The target is the Dam-replacing protein HTH domain-containing protein from Moraxellaceae.

Target sequence: MAEQTDQQAEYLEMRGLDDQHYQGLILEYLRKFKQAKRADFEKLLIDKLPQILDEDQRRHRVRNLLQKMRRDGLVEAKGLTWYLKKS

Starting nanobody, numbered sequentially along the chain: QVKLQESGGGLVQPGGSLRLSCASSVPGLIIVEAGWYRQAPGKQRELVAGIALSGGTDYADSVKGRFTISRDDAKNTVFLQMNSLTTEDTAVYYCNALILYGSRLQEYWGQGTQVTVSS

Predicted structure:
Amino acid sequence: MAEQTDQQAEYLEMRGLDDQHYQGLILEYLRKFKQAKRADFEKLLIDKLPQILDEDQRRHRVRNLLQKMRRDGLVEAKGLTWYLKKS
Amino acid sequence: QVKLQESGGGLVQPGGSLRLSCASSVPGLIIVEAGWYRQAPGKQRELVAGIALSGGTDYADSVKGRFTISRDDAKNTVFLQMNSLTTEDTAVYYCNALILYGSRLQEYWGQGTQVTVSS
């Protein structure tokens, strides 16, 4: 971790760009199917998320994406079901 | 501000080919969905081809096998390769995209590019 100042900054930047891409796929899915459960997004992203992640890490990543998208006003949840937020 | 700019239109003989491009004015956006529409004089605007971020495509029956939509996400650009053109393909072609930029998801239209197929 010592020489990781540049590596850490690069990692976080790459993760941010990846997260925007994953958010795009989530939004595309909700445009097509109107609603989804978290498990649907996990299936959607299974081949797109880094293969080094285990199953728990993938679920955690999807949860974090959805919470950020909710905070940003892109999606909303009613119970366990997710929707595009009406503009 | 986000704008879409079409290019690649022009005059071509029947049987010829053209490649349309649609590029964003800013970097750092995600094109969630995009498509090409066309409008010939006296006709309603119609969907020609669409492409999703996941890679899925859809085509109008009149262009299947002749047109190919594609995208280059590194360049935020969508393409329409048009082969075996006929006079019935003469129209203004419009790019449309649903774009995620920052925390905002919005639809944009280009200004249109003229394609004329004539001897």
């Amino acid at each position: 971790m010592a020489e990781q100042t540049d590596q850490q900054a690069e990692y976080l930047e790459m993760r941010g760009l990846d997260d925007q891409h994953y958010q795009g796929l989530i939004l595309e899915y909700l445009r097509k199917f109107k609603q989804a459960k978290r498990a649907d997004f996990e299936k959607l992203l299974i081949d797109k998320l880094p293969q080094i992640l285990d199953e728990d890490q993938r679920r955690h990543r999807v949860r974090n994406l959805l919470q950020k998208m909710r905070r940003d006003g892109l999606v909303e949840a009613k119970g366990l079901t997710w929707y595009l937020k009406k503009s | 501000q986000v704008k879409l700019q079409e290019s690649g239109g022009g005059l071509v003989q029947p049987g010829g080919s053209l490649r349309l491009s649609c590029a964003s004015s800013v970097p750092g956006l995600i094109i969630v969905e995009a498509g090409w529409y066309r409008q010939a004089p006296g006709k309603q605007r119609e969907l020609v081809a669409g492409i999703a971020l996941s890679g899925g495509t859809d085509y109008a029956d009149s262009v299947k096998g002749r047109f190919t939509i594609s995208r280059d996400d590194a360049k935020n650009t969508v393409f329409l390769q048009m082969n075996s053109l006929t006079t019935e393909d003469t129209a203004v072609y419009y790019c449309n995209a649903l774009i995620l930029y920052g925390s905002r998801l919005q639809e944009y239209w280009g200004q249109g590019t003229q394609v004329t197929v004539s001897s």

All structures and binding outcomes here are predictions from modelled complexes, not measurements.

If the binder is given L53I/S54R, it is predicted to bind far worse than the starting design. Both positions lie in CDR2. Leu53 packs against the target's His21, Gly24 and Leu25, while its backbone and Ser54 hydrogen-bond to the target's Glu28. The variant has no reliable pose. Isoleucine's earlier branching or the loss of serine's small hydroxyl could each disturb this fit.

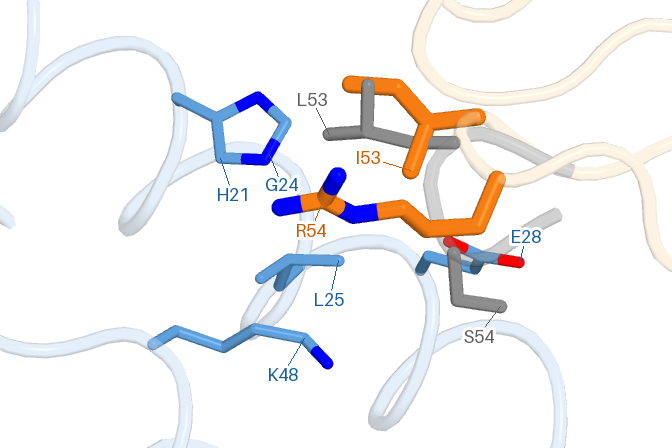
L53I/S54R near target His21, Gly24, Leu25 and Glu28, with old side chains gray, new ones orange and target residues blue. Each close-up shows one of several predicted models, with close polar atoms joined by dashes; a bond that most other predictions lack is treated as absent in the text.

Predicted binding for the Q106E candidate is stronger than for the starting design, so it becomes the incumbent. Neither glutamine nor glutamate at this CDR3 position keeps a steady hold on the target, and the contacts leave the gain unexplained.

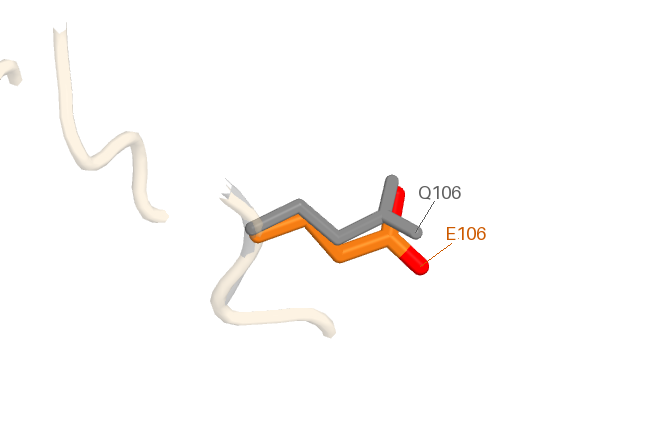
Q106E, with no target residue close enough to draw.

Next comes G28N/S103G, modelled as a tighter binder than the incumbent, and both mutations are kept. In CDR1, Gly28 grazes the target's Gln20, and Asn28 also brushes Leu17. In CDR3, Ser103's packing on target Asp72 gives way to Gly103's faint contact with Asp72 and Leu74. The binder's Ile30 also gains packing on target His21, which may help, but neither mutation can take the credit alone.

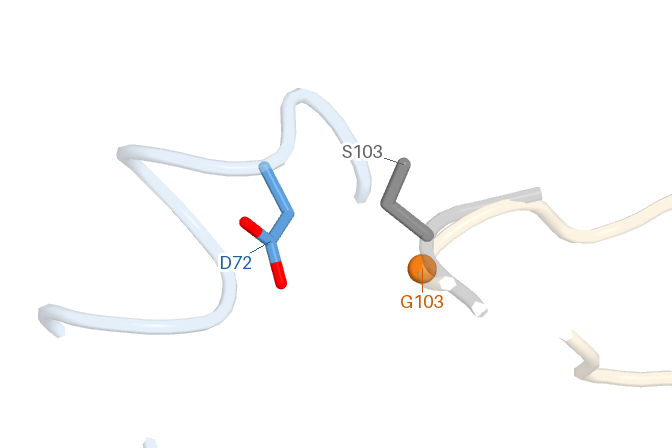
S103G beside target Asp72.

Once L53D/Y101I is introduced, the predicted interaction weakens sharply and no convincing pose remains. Tyr101 in CDR3 has no steady target contact to lose. Aspartate at 53, however, would press a negative charge against the target's Gly24 and Leu25, close to the acidic Glu28. That makes it the likelier culprit, though the pair cannot prove it.

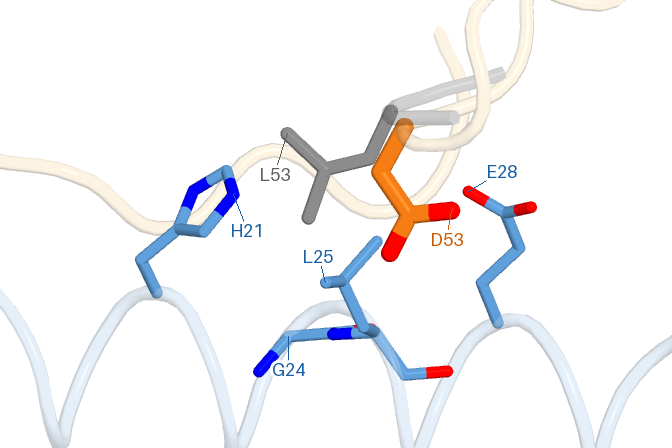
L53D laid onto the earlier design's pose, with target His21, Gly24, Leu25 and Glu28.

With L53I/L105D, the binder is predicted to fall far short of the incumbent, and it cannot be placed with confidence. Leu105 in CDR3 normally rests on the target's Leu27, a hydrophobic pairing that aspartate would spoil. Since Leu53 changes too, we cannot yet tell whether isoleucine is tolerated there.

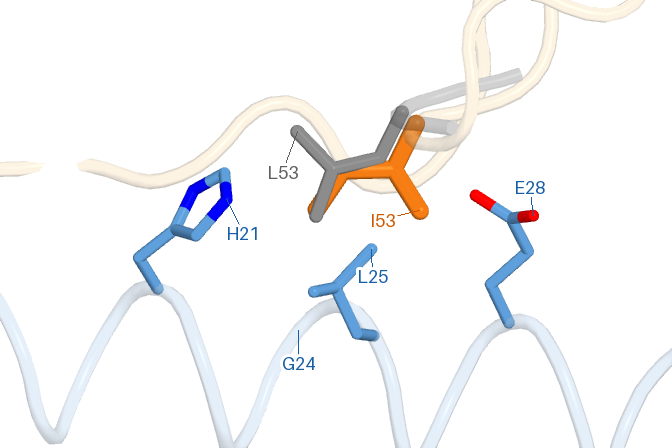
L53I laid onto the earlier design's pose, with target His21, Gly24, Leu25 and Glu28.

Swap in L53Y/S54N and the expected result is a much weaker binder with no dependable pose. Tyrosine may be too bulky for Leu53's place over the target's Gly24. Asparagine can form hydrogen bonds, but it is longer than serine and may not reproduce the geometry with target Glu28.

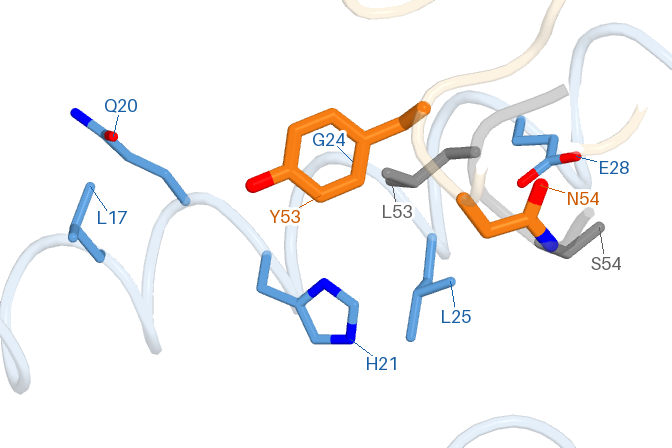
L53Y/S54N with target Gln20, His21, Gly24, Leu25 and Glu28.

Given E33R, the binder is expected to bind far worse than the incumbent. Glu33 in CDR1 forms a salt bridge with the target's Arg31, and arginine would set two positive charges face to face. The model finds no secure pose. Because this mutation comes alone, it is good evidence that position 33 matters, probably through charge pairing.

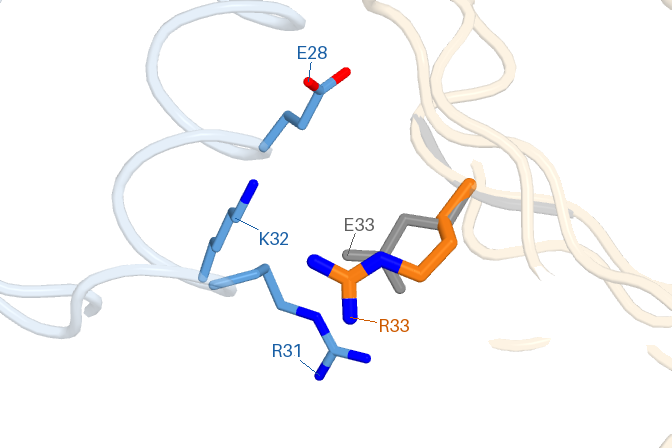
E33R laid onto the earlier design's pose, with target Glu28, Arg31 and Lys32.

Binding for the E33Q/G103E candidate is computed to be far below the incumbent's, again without a trustworthy pose. Glutamine keeps roughly the shape of Glu33 but lacks the charge that pairs with target Arg31. Glutamate at 103 meanwhile brings an acid toward target Asp72. Either could account for the loss.

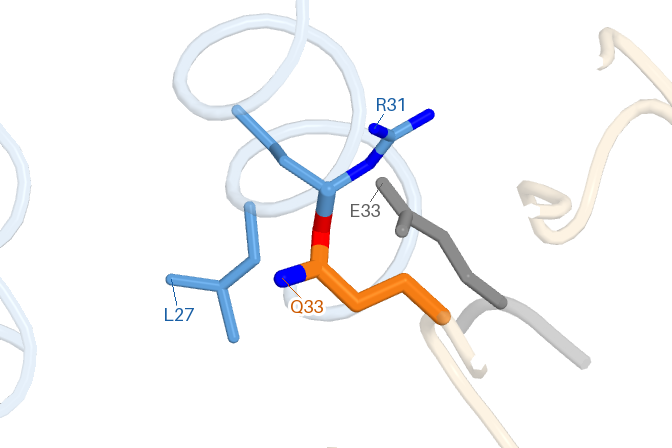
E33Q with target Leu27 and Arg31.

The A52L candidate is predicted to bind more tightly than the incumbent, and takes its place. Ala52 in CDR2 packs on the target's Glu28, as does the larger leucine, and the binder's Glu33 now packs against target Arg31 as well as forming the salt bridge. Charged side chains have nonpolar stems, so leucine plausibly covers more of Glu28's stem and helps the neighbouring pair settle.

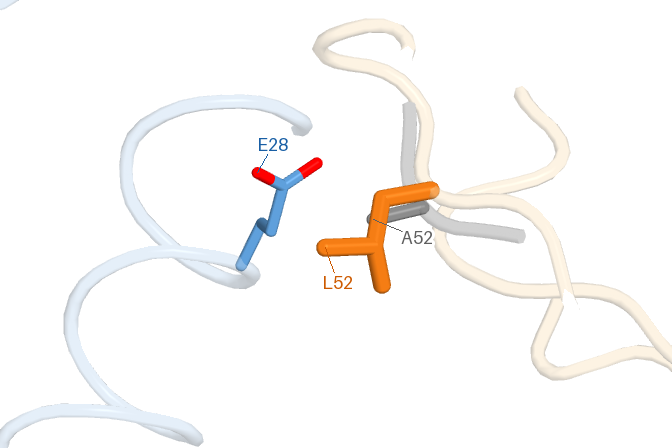
A52L against target Glu28.

When L105D is introduced by itself, the modelled interaction becomes much weaker and the pose is uncertain. Leu105's packing on target Leu27 therefore looks important, since a short, charged side chain is a poor cover for a hydrophobic surface. This mutation could also have been enough to sink L53I/L105D.

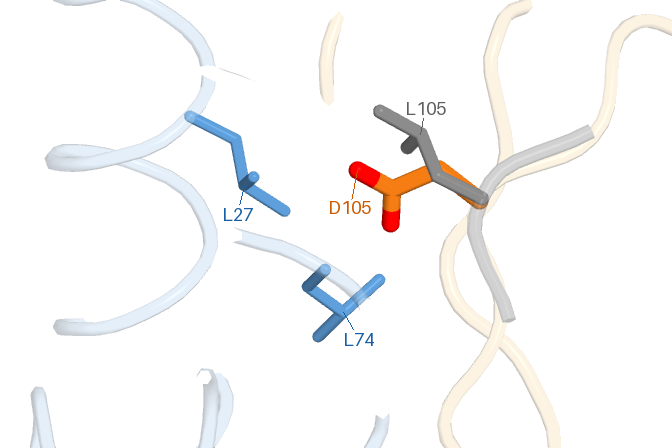
L105D laid onto the earlier design's pose, with target Leu27 and Leu74.

The L52F/L105R candidate is predicted to underperform the incumbent by a wide margin, although it does hold a pose. Phe52 still packs on target Glu28. Arg105 still lies on target Leu27 and adds a hydrogen bond to the backbone of Lys85, but it also brings its positive charge close to target Arg31. Repulsion may outweigh the new bond, or the phenylalanine may fit poorly.

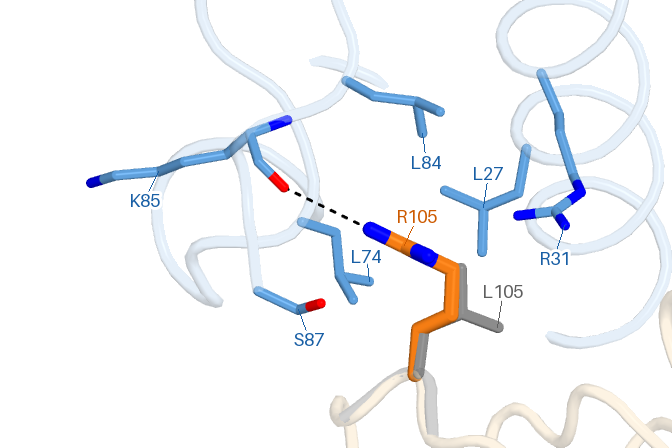
L105R with target Leu27, Arg31, Leu74 and Lys85.

Put in L53Q and the binder is expected to end up far weaker, with no well-defined pose. Here position 53 is tested on its own. Glutamine is not very different from leucine in size, but its tip is polar, so the target's His21, Gly24 and Leu25 seem to need a hydrophobic partner.

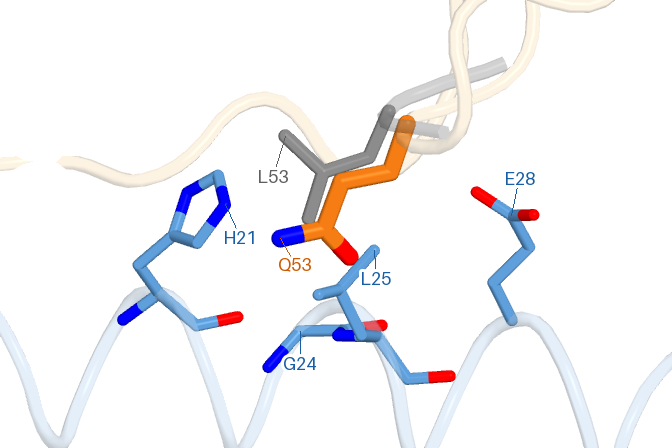
L53Q laid onto the earlier design's pose, with target His21, Gly24, Leu25 and Glu28.

If the binder carries G103V/R104A, it is predicted to bind much worse. Val103 packs on target Asp72, which glycine only skims, while Ala104 loses Arg104's light touch on target Leu74. Further away, the binder's Ile30 stops packing on His21 and its Leu100 stops packing on Gln23. A change in CDR3 may be shifting the whole binder, so that one local gain costs contacts elsewhere.

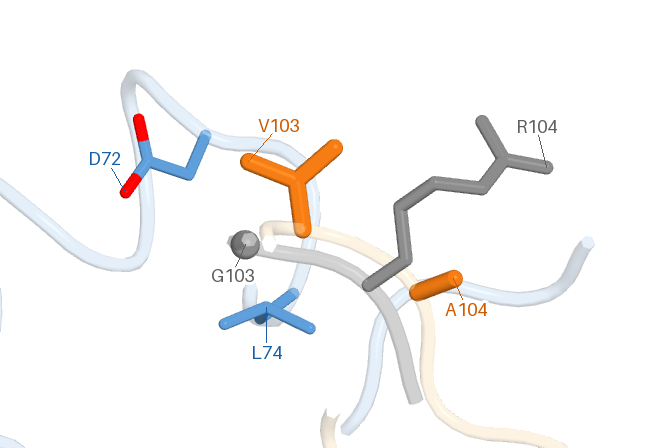
G103V/R104A with target Asp72 and Leu74.

Predicted binding strength for V32N is much lower than for the incumbent. Val32 in CDR1 packs on the target's Glu28, whereas asparagine only brushes Gly24 and Arg31. The binder's Glu33 also loses its packing on Arg31. A compact nonpolar side chain at 32 appears both to fit the target helix and to support its neighbour.

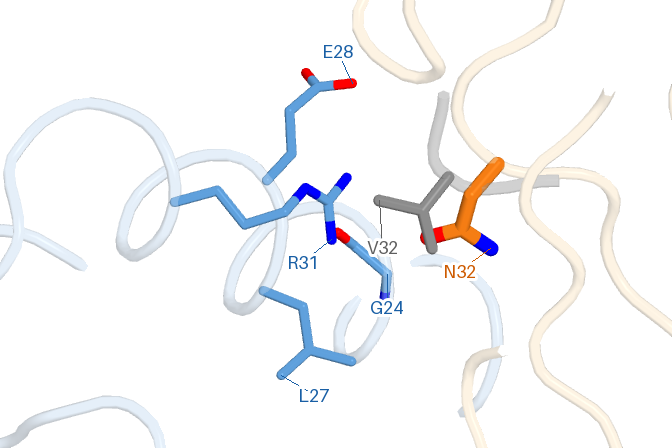
V32N with target Gly24, Leu27, Glu28 and Arg31.

L52F/L53P is modelled as far looser than the incumbent, and yields no credible pose. Proline cannot reach as far as leucine across the target's His21, Gly24 and Leu25. It also constrains the loop and lacks a backbone NH, putting the hydrogen bond to target Glu28 at risk. Phenylalanine's share of the loss at 52 remains unknown.

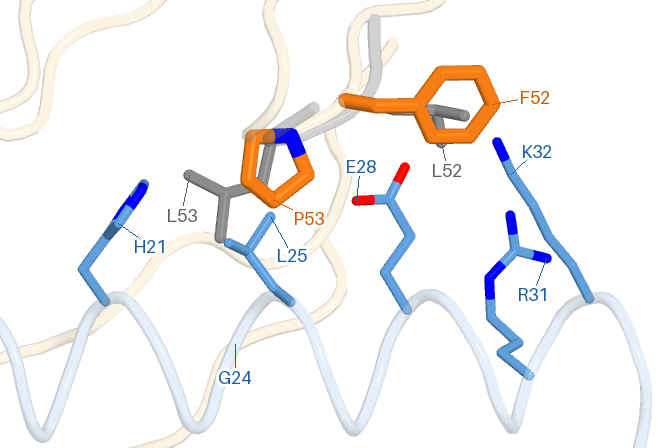
L52F/L53P with target His21, Gly24, Leu25, Glu28 and Arg31.

Once V32A/L105V is in place, the computed interaction falls off steeply and the binder has no settled pose. Both side chains stay nonpolar but shrink, and they may no longer reach the target's Glu28 and Leu27, respectively. Size seems to matter along with hydrophobicity, at one or both positions.

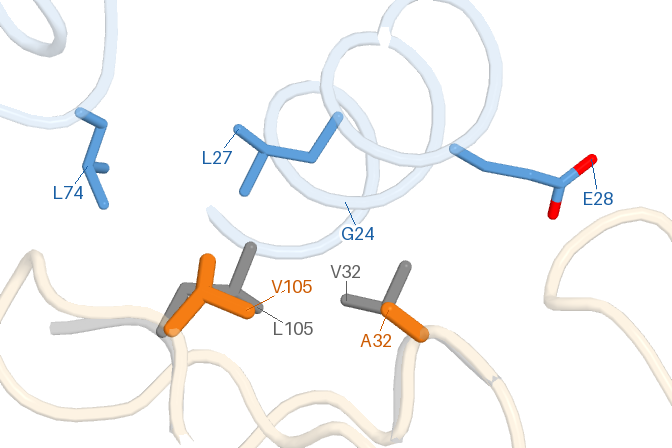
V32A/L105V laid onto the earlier design's pose, with target Gly24, Leu27, Glu28 and Leu74.

With G56P/D58N, the binder is predicted to outperform the incumbent, and both mutations are carried forward. Neither CDR2 position makes steady contact with the target before or after, so the contacts offer no explanation. Proline might stiffen the loop bearing Leu53 and Ser54, and removing an acid might ease long-range repulsion, but both ideas are conjecture.

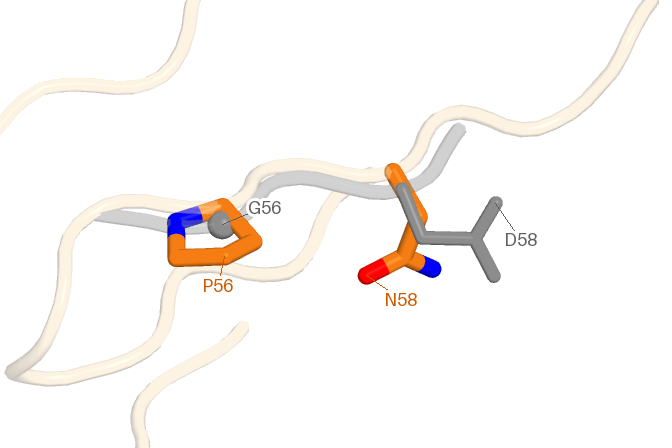
G56P/D58N, with no target residue close enough to draw.

Swap in I30V/G103S and predicted binding stays about level, so the incumbent remains. Valine keeps Ile30's packing on target Gln20 but loses His21, while serine restores packing on target Asp72. The two changes may offset each other, or each may matter little.

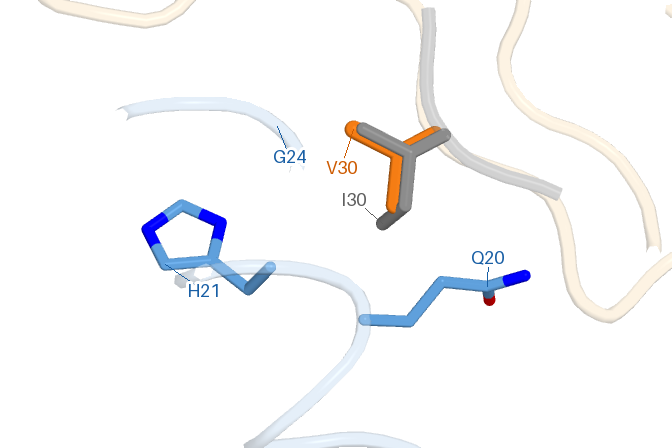
I30V with target Gln20, His21 and Gly24.

Given I30R/L53F, the binder is expected to bind far worse, and no pose is well supported. Ile30 and Leu53 both pack on the target's His21. A long, charged arginine and a broad aromatic ring could each crowd this shared patch, and their effects cannot be separated.

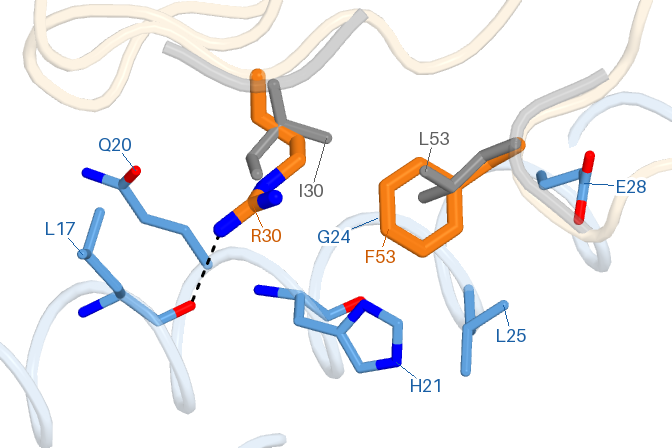
I30R/L53F with target Gln20, His21, Gly24, Leu25 and Glu28.

The best design overall carries G28N/A52L/G56P/D58N/S103G/Q106E. It has a confidently modelled interface and is predicted to bind far better than the starting nanobody.

Final sequence: QVKLQESGGGLVQPGGSLRLSCASSVPNLIIVEAGWYRQAPGKQRELVAGILLSGPTNYADSVKGRFTISRDDAKNTVFLQMNSLTTEDTAVYYCNALILYGGRLEEYWGQGTQVTVSS

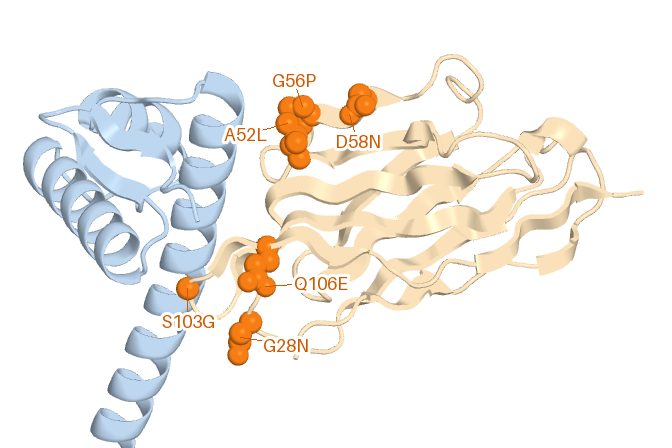
The final complex, with the target pale blue, the binder pale orange and side chains that differ from the start as orange spheres.

The predictions favor a binder that covers the target's helical face from Gln20 to Arg31 with well-sized aliphatic side chains. Leu53 lies over the target's His21, Gly24 and Leu25, and every candidate that replaces it fares far worse, though only glutamine is tested alone. The binder's Val32 and Leu105 cover target Leu27, and its Leu100 spans Gln23, Leu27 and Leu74. Ile30 covers the target's Gln20 and His21, where valine appears tolerable, at least alongside Ser103.

Two charged target residues complete the site, and both take packing as well as polar partners. Glu28 hydrogen-bonds with the binder's Ser54 and the Leu53 backbone while Val32 and Leu52 pack against it, with leucine favored over alanine at 52. Arg31 pairs with an acid at binder position 33 and rests against Leu98, which, like Leu100, is never mutated.

The predictions argue against polar or charged replacements at binder positions 32, 53 and 105, against positive charge near target Arg31, and against shrinking Val32 and Leu105 together. They favor keeping this core, filling it out modestly as at 52, and exploring the surrounding loop positions, where gains can appear even without direct contact with the target.